Q: The target is a helix-turn-helix transcriptional regulator from the Bacillus cereus group, with this sequence: MNLLDINILRLPLNKQLVIKRLLSEDSQTFVAEKLNTSQNTISLFESGKAGIPDKSYAELIRYLYSDGTGESDAK
The binder is a nanobody, and its starting sequence, the first template, is: QVQLQESGGGLVQAGGSLRLSCAKSGRTSSILTHGWFRQAPGKEREFVAAIIEAVDVTNYADSVKGRFTILRDKGMNTAYLQMNSLEPEDTAVYYCAALAIVRGQKGVETFWGQGTQVTVSS

Computed backbone of the complex, before any changes:
């Protein structure tokens, strides 16, 4: 995915989550439910203040990439 | 739907500075990314700088790194390009761009300003 010449896939996962969530118009609470964790955990993860729990990692990867949202037009 | 208006261009001596502004008007929802491009006479439009506000991530063309800084104010209504240590090779029409999220379609659309001329004399 290329957002005005910024390659989203090279960003840390927490920043990729913010971008994906905004593109999908999802709340942090909705993402927390998808990832089997709390809204507070998502908030801390997105801001870079904490990591994502190991149990939520697979669902994070599915949320980020399962529908092909990493696709983008050529620059 | 989104309208962009550049200002702040002009004539400046080599080594000087300018700050370009990009005012956003019209429907203002869901701007994801602000960017700047430029087009010199006889050349194709080229990337200069961009920022994704929500994650505070920037990118710059190699030719402007360390000299140009992309900035924005709160609410993403105005973006700026601070240009320092200007060189004659920076002479171009500068365009601002905004990448807006298209509601309900999980996609983005790019909007362009009309351009502002920057001329750097030797």
């Amino acid at each position: 995915m290329n957002l005005l010449d910024i390659n989203i896939l090279r960003l840390p996962l927490n920043k990729q989550l913010v971008i994906k969530r905004l593109l999908s118009e999802d709340s942090q609470t909705f993402v927390a439910e998808k990832l089997n964790t709390s809204q507070n955990t998502i908030s801390l993860f997105e801001s870079g203040k904490a990591g994502i729990p190991d149990k939520s990692y697979a669902e994070l990867i599915r949320y980020l990439y399962s529908d092909g949202t990493g696709e983008s037009d050529a620059k | 739907q989104v309208q962009l208006q550049e200002s702040g261009g002009g004539l400046v001596q080599a080594g000087g500075s300018l700050r370009l502004s990009c005012a956003k008007s019209g429907r203002t929802s869901s701007i994801l990314t602000h960017g700047w491009f430029r087009q010199a006479p006889g050349k194709e439009r080229e990337f200069v700088a961009a920022i994704i506000e929500a994650v505070d991530v920037t990118n710059y063309a190699d030719s402007v790194k360390g000299r140009f800084t992309i900035l924005r104010d709160k609410g993403m209504n105005t973006a700026y390009l601070q240009m320092n240590s200007l060189e004659p090779e920076d002479t171009a029409v500068y365009y601002c761009a905004a990448l807006a999220i298209v509601r309900g379609q999980k996609g983005v659309e790019t909007f362009w300003g009309q351009g502002t001329q920057v001329t750097v004399s030797s």
The structures and binding effects discussed here are all computed; plausible as they may be, they are predictions, not measurements. Counting residues in order along each chain, the first mutant carries two swaps in the binder: L to G at position 32, in CDR1, and V to L at position 55, in CDR2. How does it fare?

A: Predicted binding is greatly reduced, so the template stays as it was. In the template, L32 rests against L3 and L23 of the target, while V55 sits against K15, V18 and I19. With both swaps made, the model no longer settles on a reliable placement for either residue. Glycine has no side chain to fill the space leucine leaves, which probably hurts, but the two swaps were made together and neither can be blamed alone.

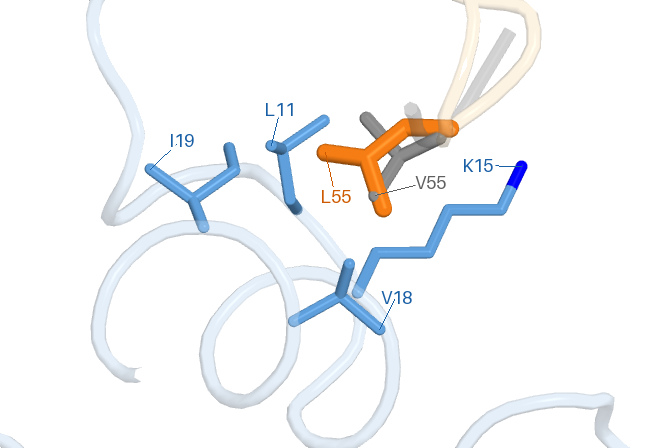
The V to L swap at position 55, with the old side chain in gray, the new one in orange and target residues L11, K15, V18 and I19 in blue. The close-ups each come from a single predicted structure, whose polar contacts are dashed; the text follows the consensus of the predictions, so the two can differ.

Q: The next mutant has one swap, G to R at position 107, in CDR3. In the template, G107 has no steady contact with the target. What does arginine do there?

A: It is predicted to be very helpful, and G107R is carried forward into the template. The new side chain itself only grazes L23 of the target. Other binder residues gain more: V57 now reaches I6, and K106 forms a salt bridge with D67. Those gains may account for part of the improvement, but R107's own contact is too slight to explain a change this large.

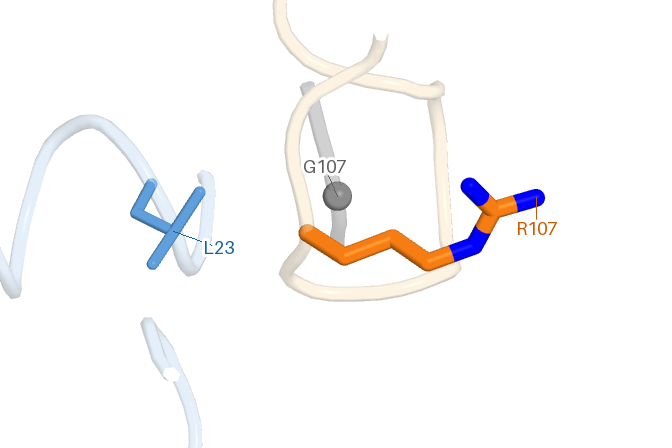
The G to R swap at position 107, with target residue L23.

Q: On that new template, L32 in CDR1 is swapped for I. The two side chains are equally greasy and differ only in shape. L32 now lies against L3 and L22 of the target. Does the shape matter?

A: Apparently so: predicted binding is reduced, and L32 is kept. Isoleucine holds on to L22 but loses L3. Elsewhere, F47 lets go of L4, V57 of I6, and the salt bridge between K106 and D67 disappears. Since greasiness is matched, the likely issue is isoleucine's different branching, which seems to fill this spot less well.

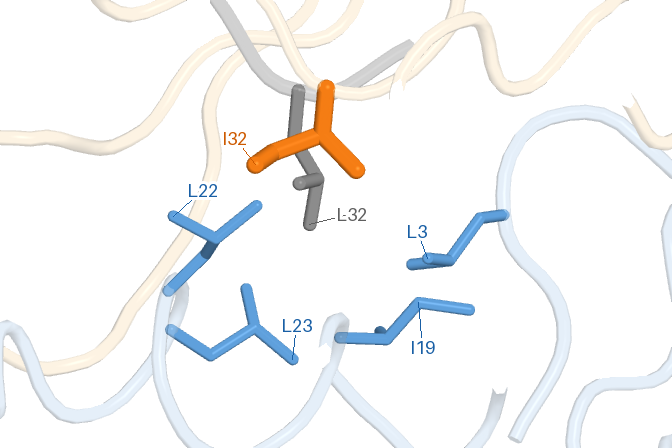
The L to I swap at position 32, with target residues L3, I19, L22 and L23.

Q: Now G to R at position 104, in CDR3. G104 uses its backbone to hydrogen-bond with E25 of the target, and arginine would bring a positive charge close to that acid. What is the outcome?

A: This swap is predicted to be very harmful, and the template does not change. R104 finds no steady contact with the target, and the backbone hydrogen bond to E25 is gone. L32 also loses L3, V57 loses I6, and K106 loses its salt bridge with D67. Opposite charges attract, but the likelier factor here is size: a long side chain may not fit where glycine had none.

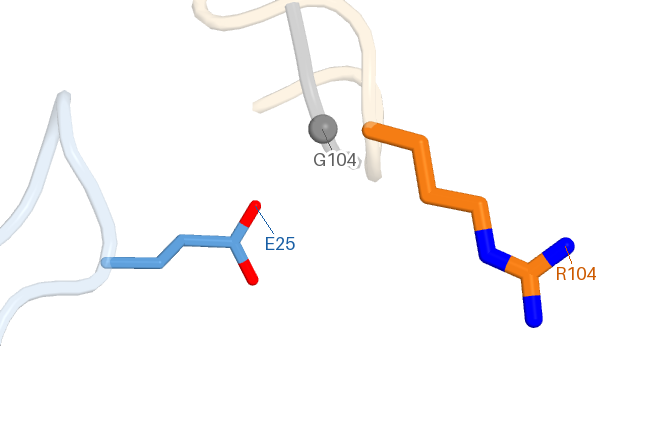
The G to R swap at position 104, with target residue E25.

Q: Next is L to D at position 99, in CDR3. L99 packs against L3 and L4 of the target, so the swap puts an acid where a greasy side chain was. What happens?

A: Predicted binding is improved, and L99D joins the template. D99 gives up L3 but stays against L4, and its side chain makes a hydrogen bond to L4's backbone. Nearby, A97 now touches L4 and V108 touches L3, though F47 loses L4. A plausible reason is that aspartate can pair with the polar backbone, which leucine's side chain cannot do.

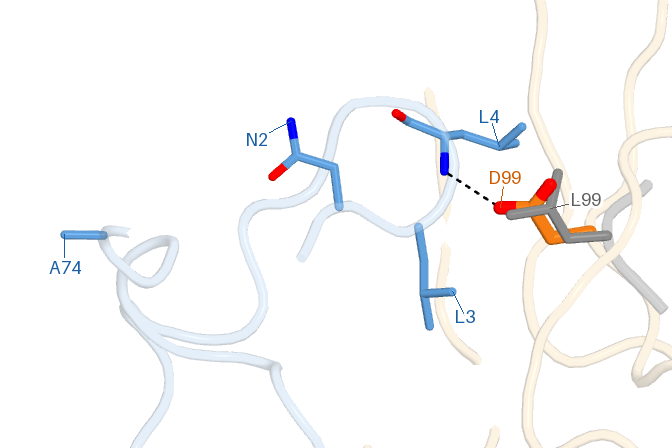
The L to D swap at position 99, with target residues N2, L3, L4 and A74.

Q: With D99 in place, I101 in CDR3 is swapped for G. I101 lies against L22, L23 and E25 of the target. How does the mutant compare?

A: It does worse: the swap is predicted to be harmful, and I101 stays. G101 merely brushes L23. V57 drops its contacts with I6 and K15, and G104 loses its backbone hydrogen bond to E25. The simplest reading is that removing the whole side chain leaves the two target leucines without their greasy partner.

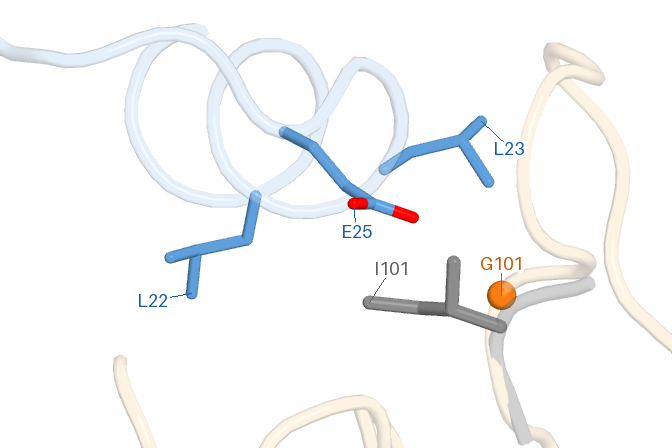
The I to G swap at position 101, with target residues L22, L23 and E25.

Q: Two CDR2 swaps come together next: I to W at position 52 and V to D at position 57. I52 packs against L3, I6 and I19 of the target, and V57 against I6, L11 and K15. What is predicted?

A: Predicted binding falls sharply, and neither swap is kept. The model finds no dependable position for W52 or D57. Tryptophan is much larger than isoleucine, and aspartate places a charge beside greasy I6 and L11, even though K15 is close by. Either could do damage, and this mutant cannot separate them.

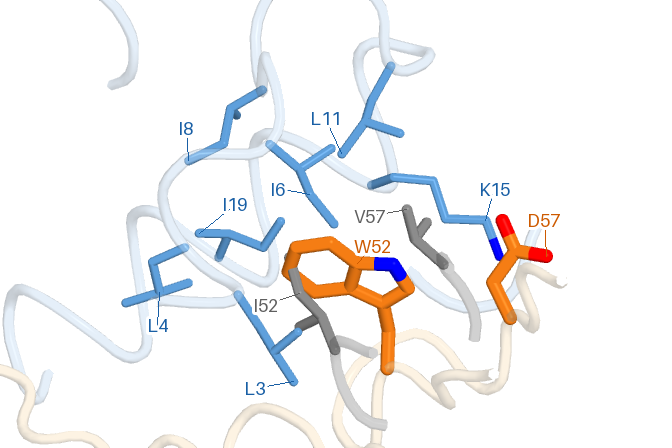
The I to W swap at position 52 and the V to D swap at position 57, with target residues L3, L4, I6, I8, L11, K15 and I19.

Q: What about V to T at position 108, in CDR3? V108 touches L3 of the target, and threonine is close to valine in size but more polar.

A: The swap is predicted to be harmless, with binding essentially unchanged, so the template keeps V108. T108 rests on L3 just as valine did. The similar size probably explains why the added polarity costs so little.

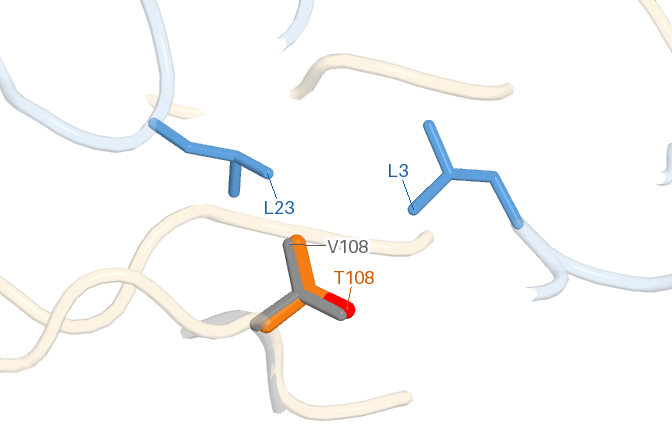
The V to T swap at position 108, with target residues L3 and L23.

Q: The same position is then given a longer, flexible side chain, V to M at 108. Does the extra reach help?

A: No, predicted binding is reduced, and V108 remains. M108 leaves L3 and only skims L23, while L32 loses its own contact with L3. Methionine is greasy too, so its greater length is the more likely problem.

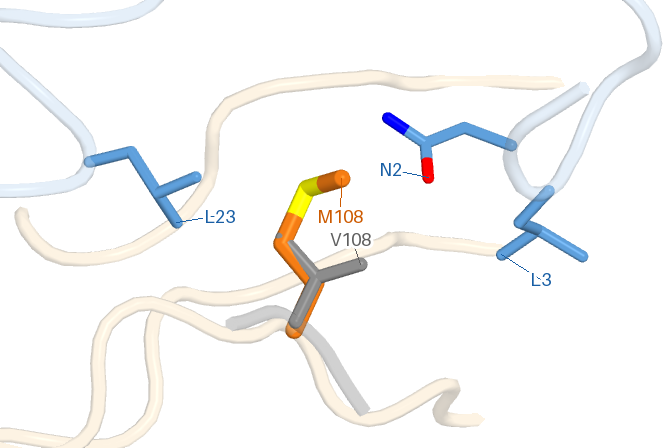
The V to M swap at position 108, with target residues N2, L3 and L23.

Q: Back in CDR1, T33 lies against L3 and L4 of the target. This mutant swaps it for H, which is larger and carries a ring. What is the result?

A: The swap is predicted to be very harmful, and T33 is retained. The model cannot place H33 with any certainty, so there are no new contacts to weigh against the lost ones. Histidine's bulk is the likeliest trouble beside those two leucines.

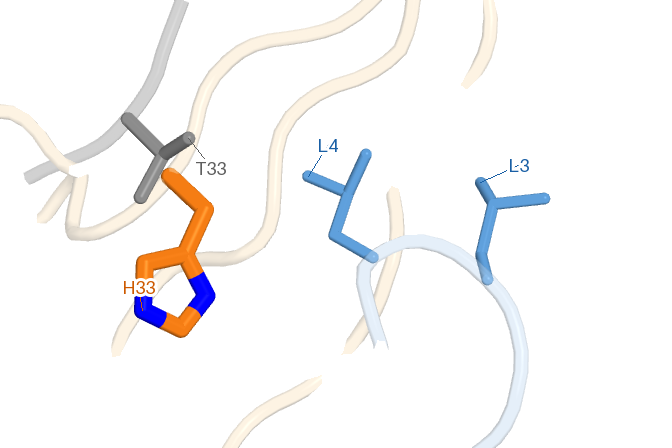
The T to H swap at position 33, with target residues L3 and L4.

Q: Now a pair of neighbors in CDR1: T to S at position 33 and H to T at position 34. H34 just grazes L4 of the target. How does this pair do?

A: Predicted binding is improved, and both swaps are carried into the template. The contacts hardly show why. S33 still lies against L3 and L4, T34 still just grazes L4, and two contacts elsewhere are lost, V57 with I6 and A97 with L4. Both new side chains are smaller than the old ones, which may ease the fit, but the credit cannot be divided between them.

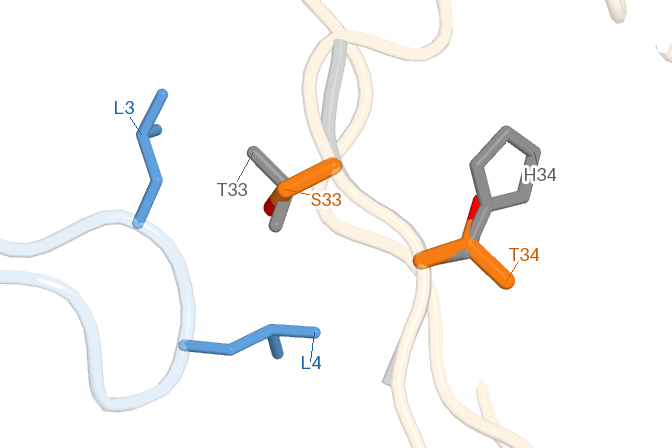
The T to S swap at position 33 and the H to T swap at position 34, with target residues L3 and L4.

Q: On the updated template, two basic residues of CDR3 both become aromatic: R to Y at position 103 and K to Y at position 106. R103 has a faint contact with E25 of the target, and K106 packs against S24. What follows?

A: A large loss in predicted binding, so R103 and K106 stay. Neither tyrosine gets a trustworthy placement. The pair removes two positive charges from a region that includes the acidic E25, which may be part of the cause. The mutant does not show which swap matters more.

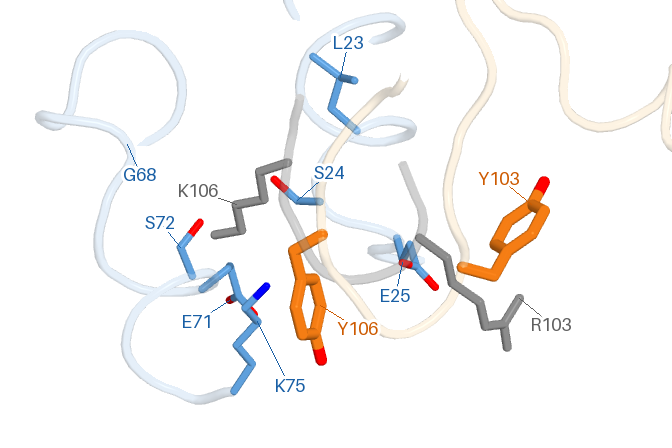
The R to Y swap at position 103 and the K to Y swap at position 106, with target residues L23, S24, E25, G68, E71, S72 and K75.

Q: Position 52 in CDR2 returns, this time with a mild swap, I to V. I52 still packs against L3, I6 and I19 of the target. Does trimming it matter?

A: Hardly: predicted binding is about the same, and the template keeps I52. V52 touches the same three residues. The backbone hydrogen bond from V55 to K15 is lost, without a visible penalty overall. Valine is only slightly smaller and just as greasy, which probably makes it an acceptable stand-in.

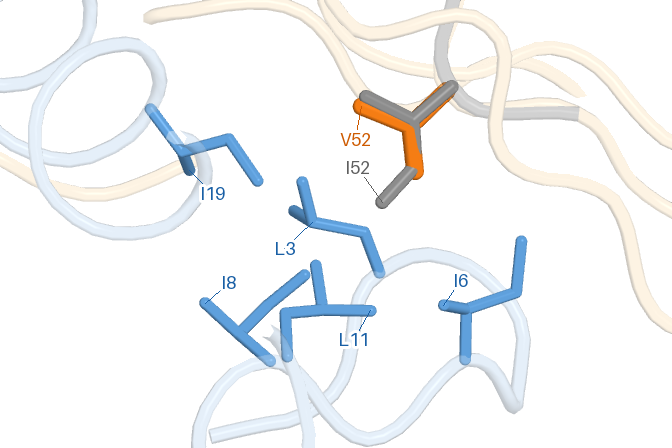
The I to V swap at position 52, with target residues L3, I6, I8, L11 and I19.

Q: Another CDR1 pair: S to L at position 33 and G to N at position 35. S33 sits against L3 and L4 of the target, and G35 comes lightly near L4. What is predicted?

A: The pair is predicted to be very harmful, and the template keeps S33 and G35. Neither L33 nor N35 can be placed reliably. Both swaps add bulk close to the target's leucines, a plausible cause, though it remains open whether one or both are at fault.

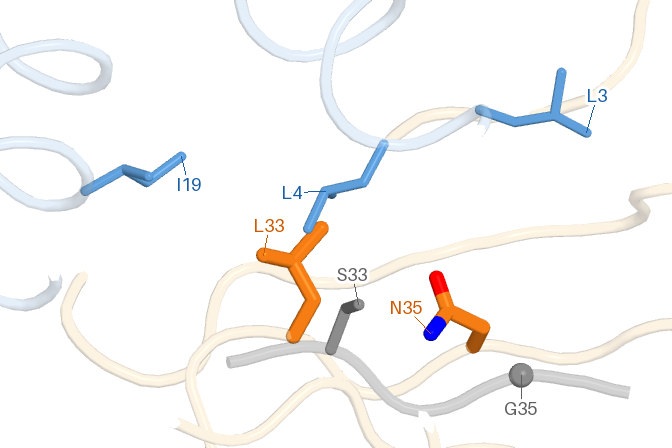
The S to L swap at position 33 and the G to N swap at position 35, with target residues L3, L4 and I19.

Q: I101 in CDR3, which now packs against L23 and E25 of the target, is swapped for Y. Tyrosine is larger and has a hydroxyl group. Is that a gain?

A: Not according to the model, which predicts much weaker binding; I101 stays. Taken alone, the residue looks fine: Y101 keeps L23 and E25 and adds a hydrogen bond to E25. The losses are around it. L32 leaves L22, and the backbone hydrogen bonds from V55 to K15 and from G104 to E25 both vanish. The larger ring may disturb its surroundings, though the contacts do not fully explain so large a drop.

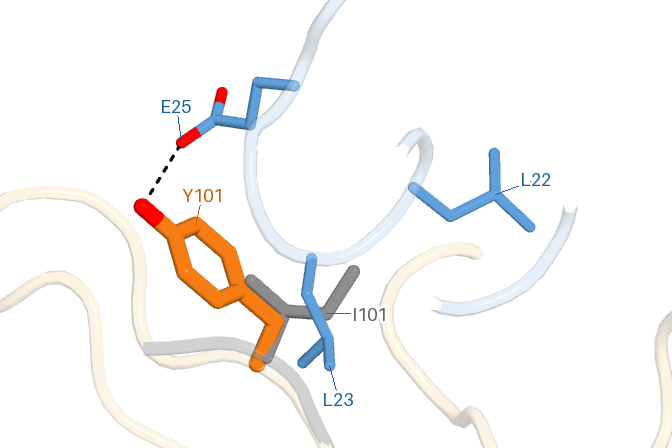
The I to Y swap at position 101, with target residues L22, L23 and E25.

Q: The next mutant combines N to V at position 59, in CDR2, with I to V at position 101, in CDR3. N59's side chain hydrogen-bonds to D5 of the target, at both its backbone and its side chain, and packs against I6. How does the pair fare?

A: Predicted binding is greatly reduced, and neither swap is kept. The whole binder shifts on the target. V59 rests on N7 instead, and V101 barely meets L22 and L23. F37 picks up L3 and I6, and L32 picks up L4, but L32 loses L3, F47 loses D5 and A50 loses L4. Valine cannot make asparagine's side-chain hydrogen bonds, a likely contributor, yet the share of each swap is unknown.

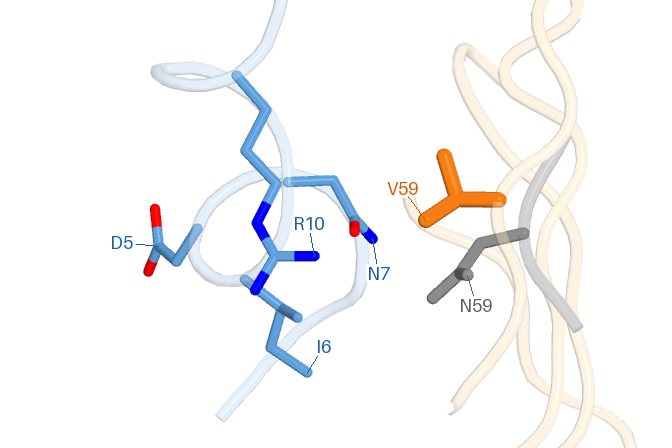
The N to V swap at position 59, with target residues D5, I6, N7 and R10.

Q: A54 in CDR2 only lightly touches V18 and L22 of the target. Here it is swapped for L, which is greasy like its neighbors but larger. Does it fill the space?

A: It is predicted to be very harmful instead, and A54 remains. The model gives L54 no dependable position. Since leucine suits greasy neighbors in character, its size is the likelier obstacle.

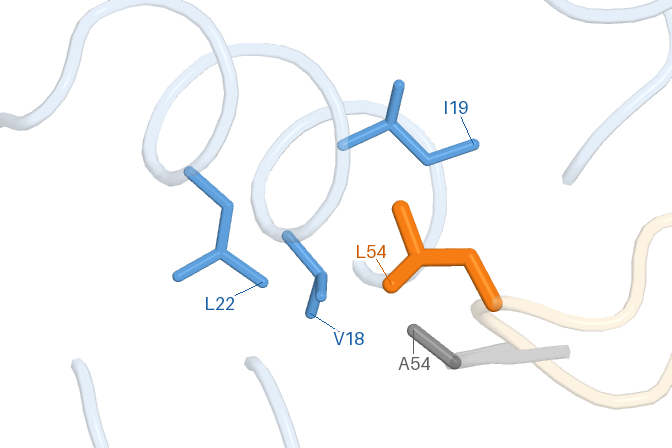
The A to L swap at position 54, with target residues V18, I19 and L22.

Q: And I to Q at position 52, which replaces a greasy CDR2 side chain with a polar one of comparable length?

A: Predicted binding drops heavily, so I52 stays. Q52 makes a side-chain hydrogen bond to L3's backbone and packs against L4, but the contacts with I6 and I19 are gone. F37 gains L3, while L32 loses L3, F47 loses D5 and A50 loses I6. Here one hydrogen bond does not seem to repay the cost of placing a polar group among greasy residues.

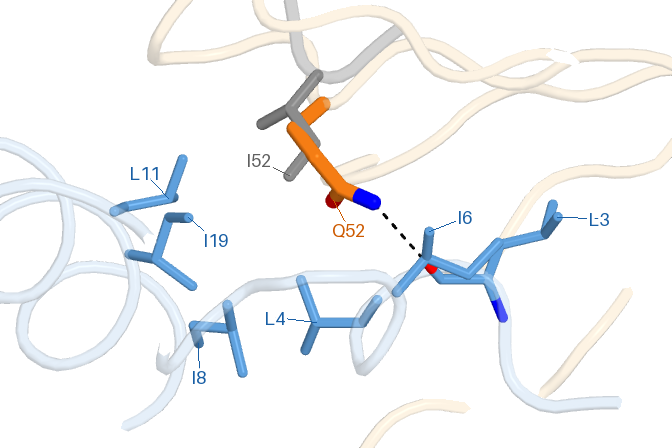
The I to Q swap at position 52, with target residues L3, L4, I6, I8, L11 and I19.

Q: Which design stands at the end of the series?

A: The template that has held since the paired CDR1 swaps. It differs from the start by T33S, H34T, L99D and G107R, and its predicted binding is far better than the starting design's. Its sequence is: QVQLQESGGGLVQAGGSLRLSCAKSGRTSSILSTGWFRQAPGKEREFVAAIIEAVDVTNYADSVKGRFTILRDKGMNTAYLQMNSLEPEDTAVYYCAADAIVRGQKRVETFWGQGTQVTVSS

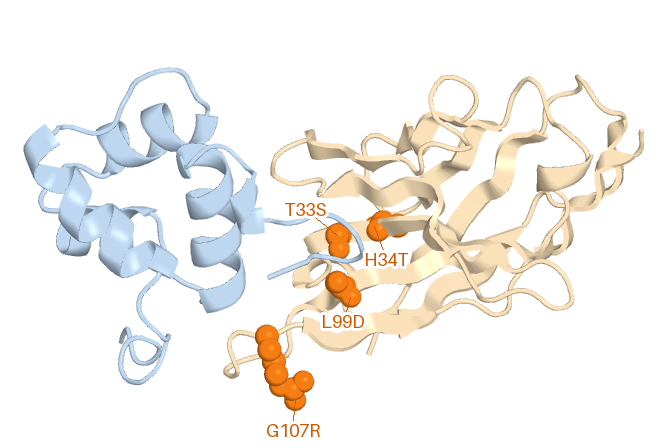
The whole final complex, with the target in pale blue, the binder in pale orange and the side chains that differ from the start as orange spheres.

Q: What, then, does this target want from a binder?

A: The predictions favor a greasy core with a few well-placed polar contacts around it. At position 52, isoleucine or valine suits L3, I6 and I19 of the target, while glutamine does not. Leucine at 32 is preferred over isoleucine, next to L3, L22 and L23. At 101, isoleucine beats glycine and tyrosine; valine was tried only alongside N59V, so it remains unsettled. V55 and V57 complete the greasy surface, reaching K15 as well, but their swaps were tested only in pairs.

Small residues are favored at several places. Position 33 accepts threonine or serine but not histidine, and leucine failed there in a pair. Alanine at 54 and glycine at 104 should not be traded for the bulky side chains tried. Position 108 takes valine or threonine, but not the longer methionine.

For polar contacts, the predictions favor aspartate at 99, bonding to L4's backbone, and glycine at 104, whose own backbone reaches E25. Asparagine at 59, bonding to D5, looks worth keeping, as do the basic residues at 103 and 106, though the evidence for all three comes from paired swaps. Arginine at 107 is strongly favored, even if its contacts do not fully say why.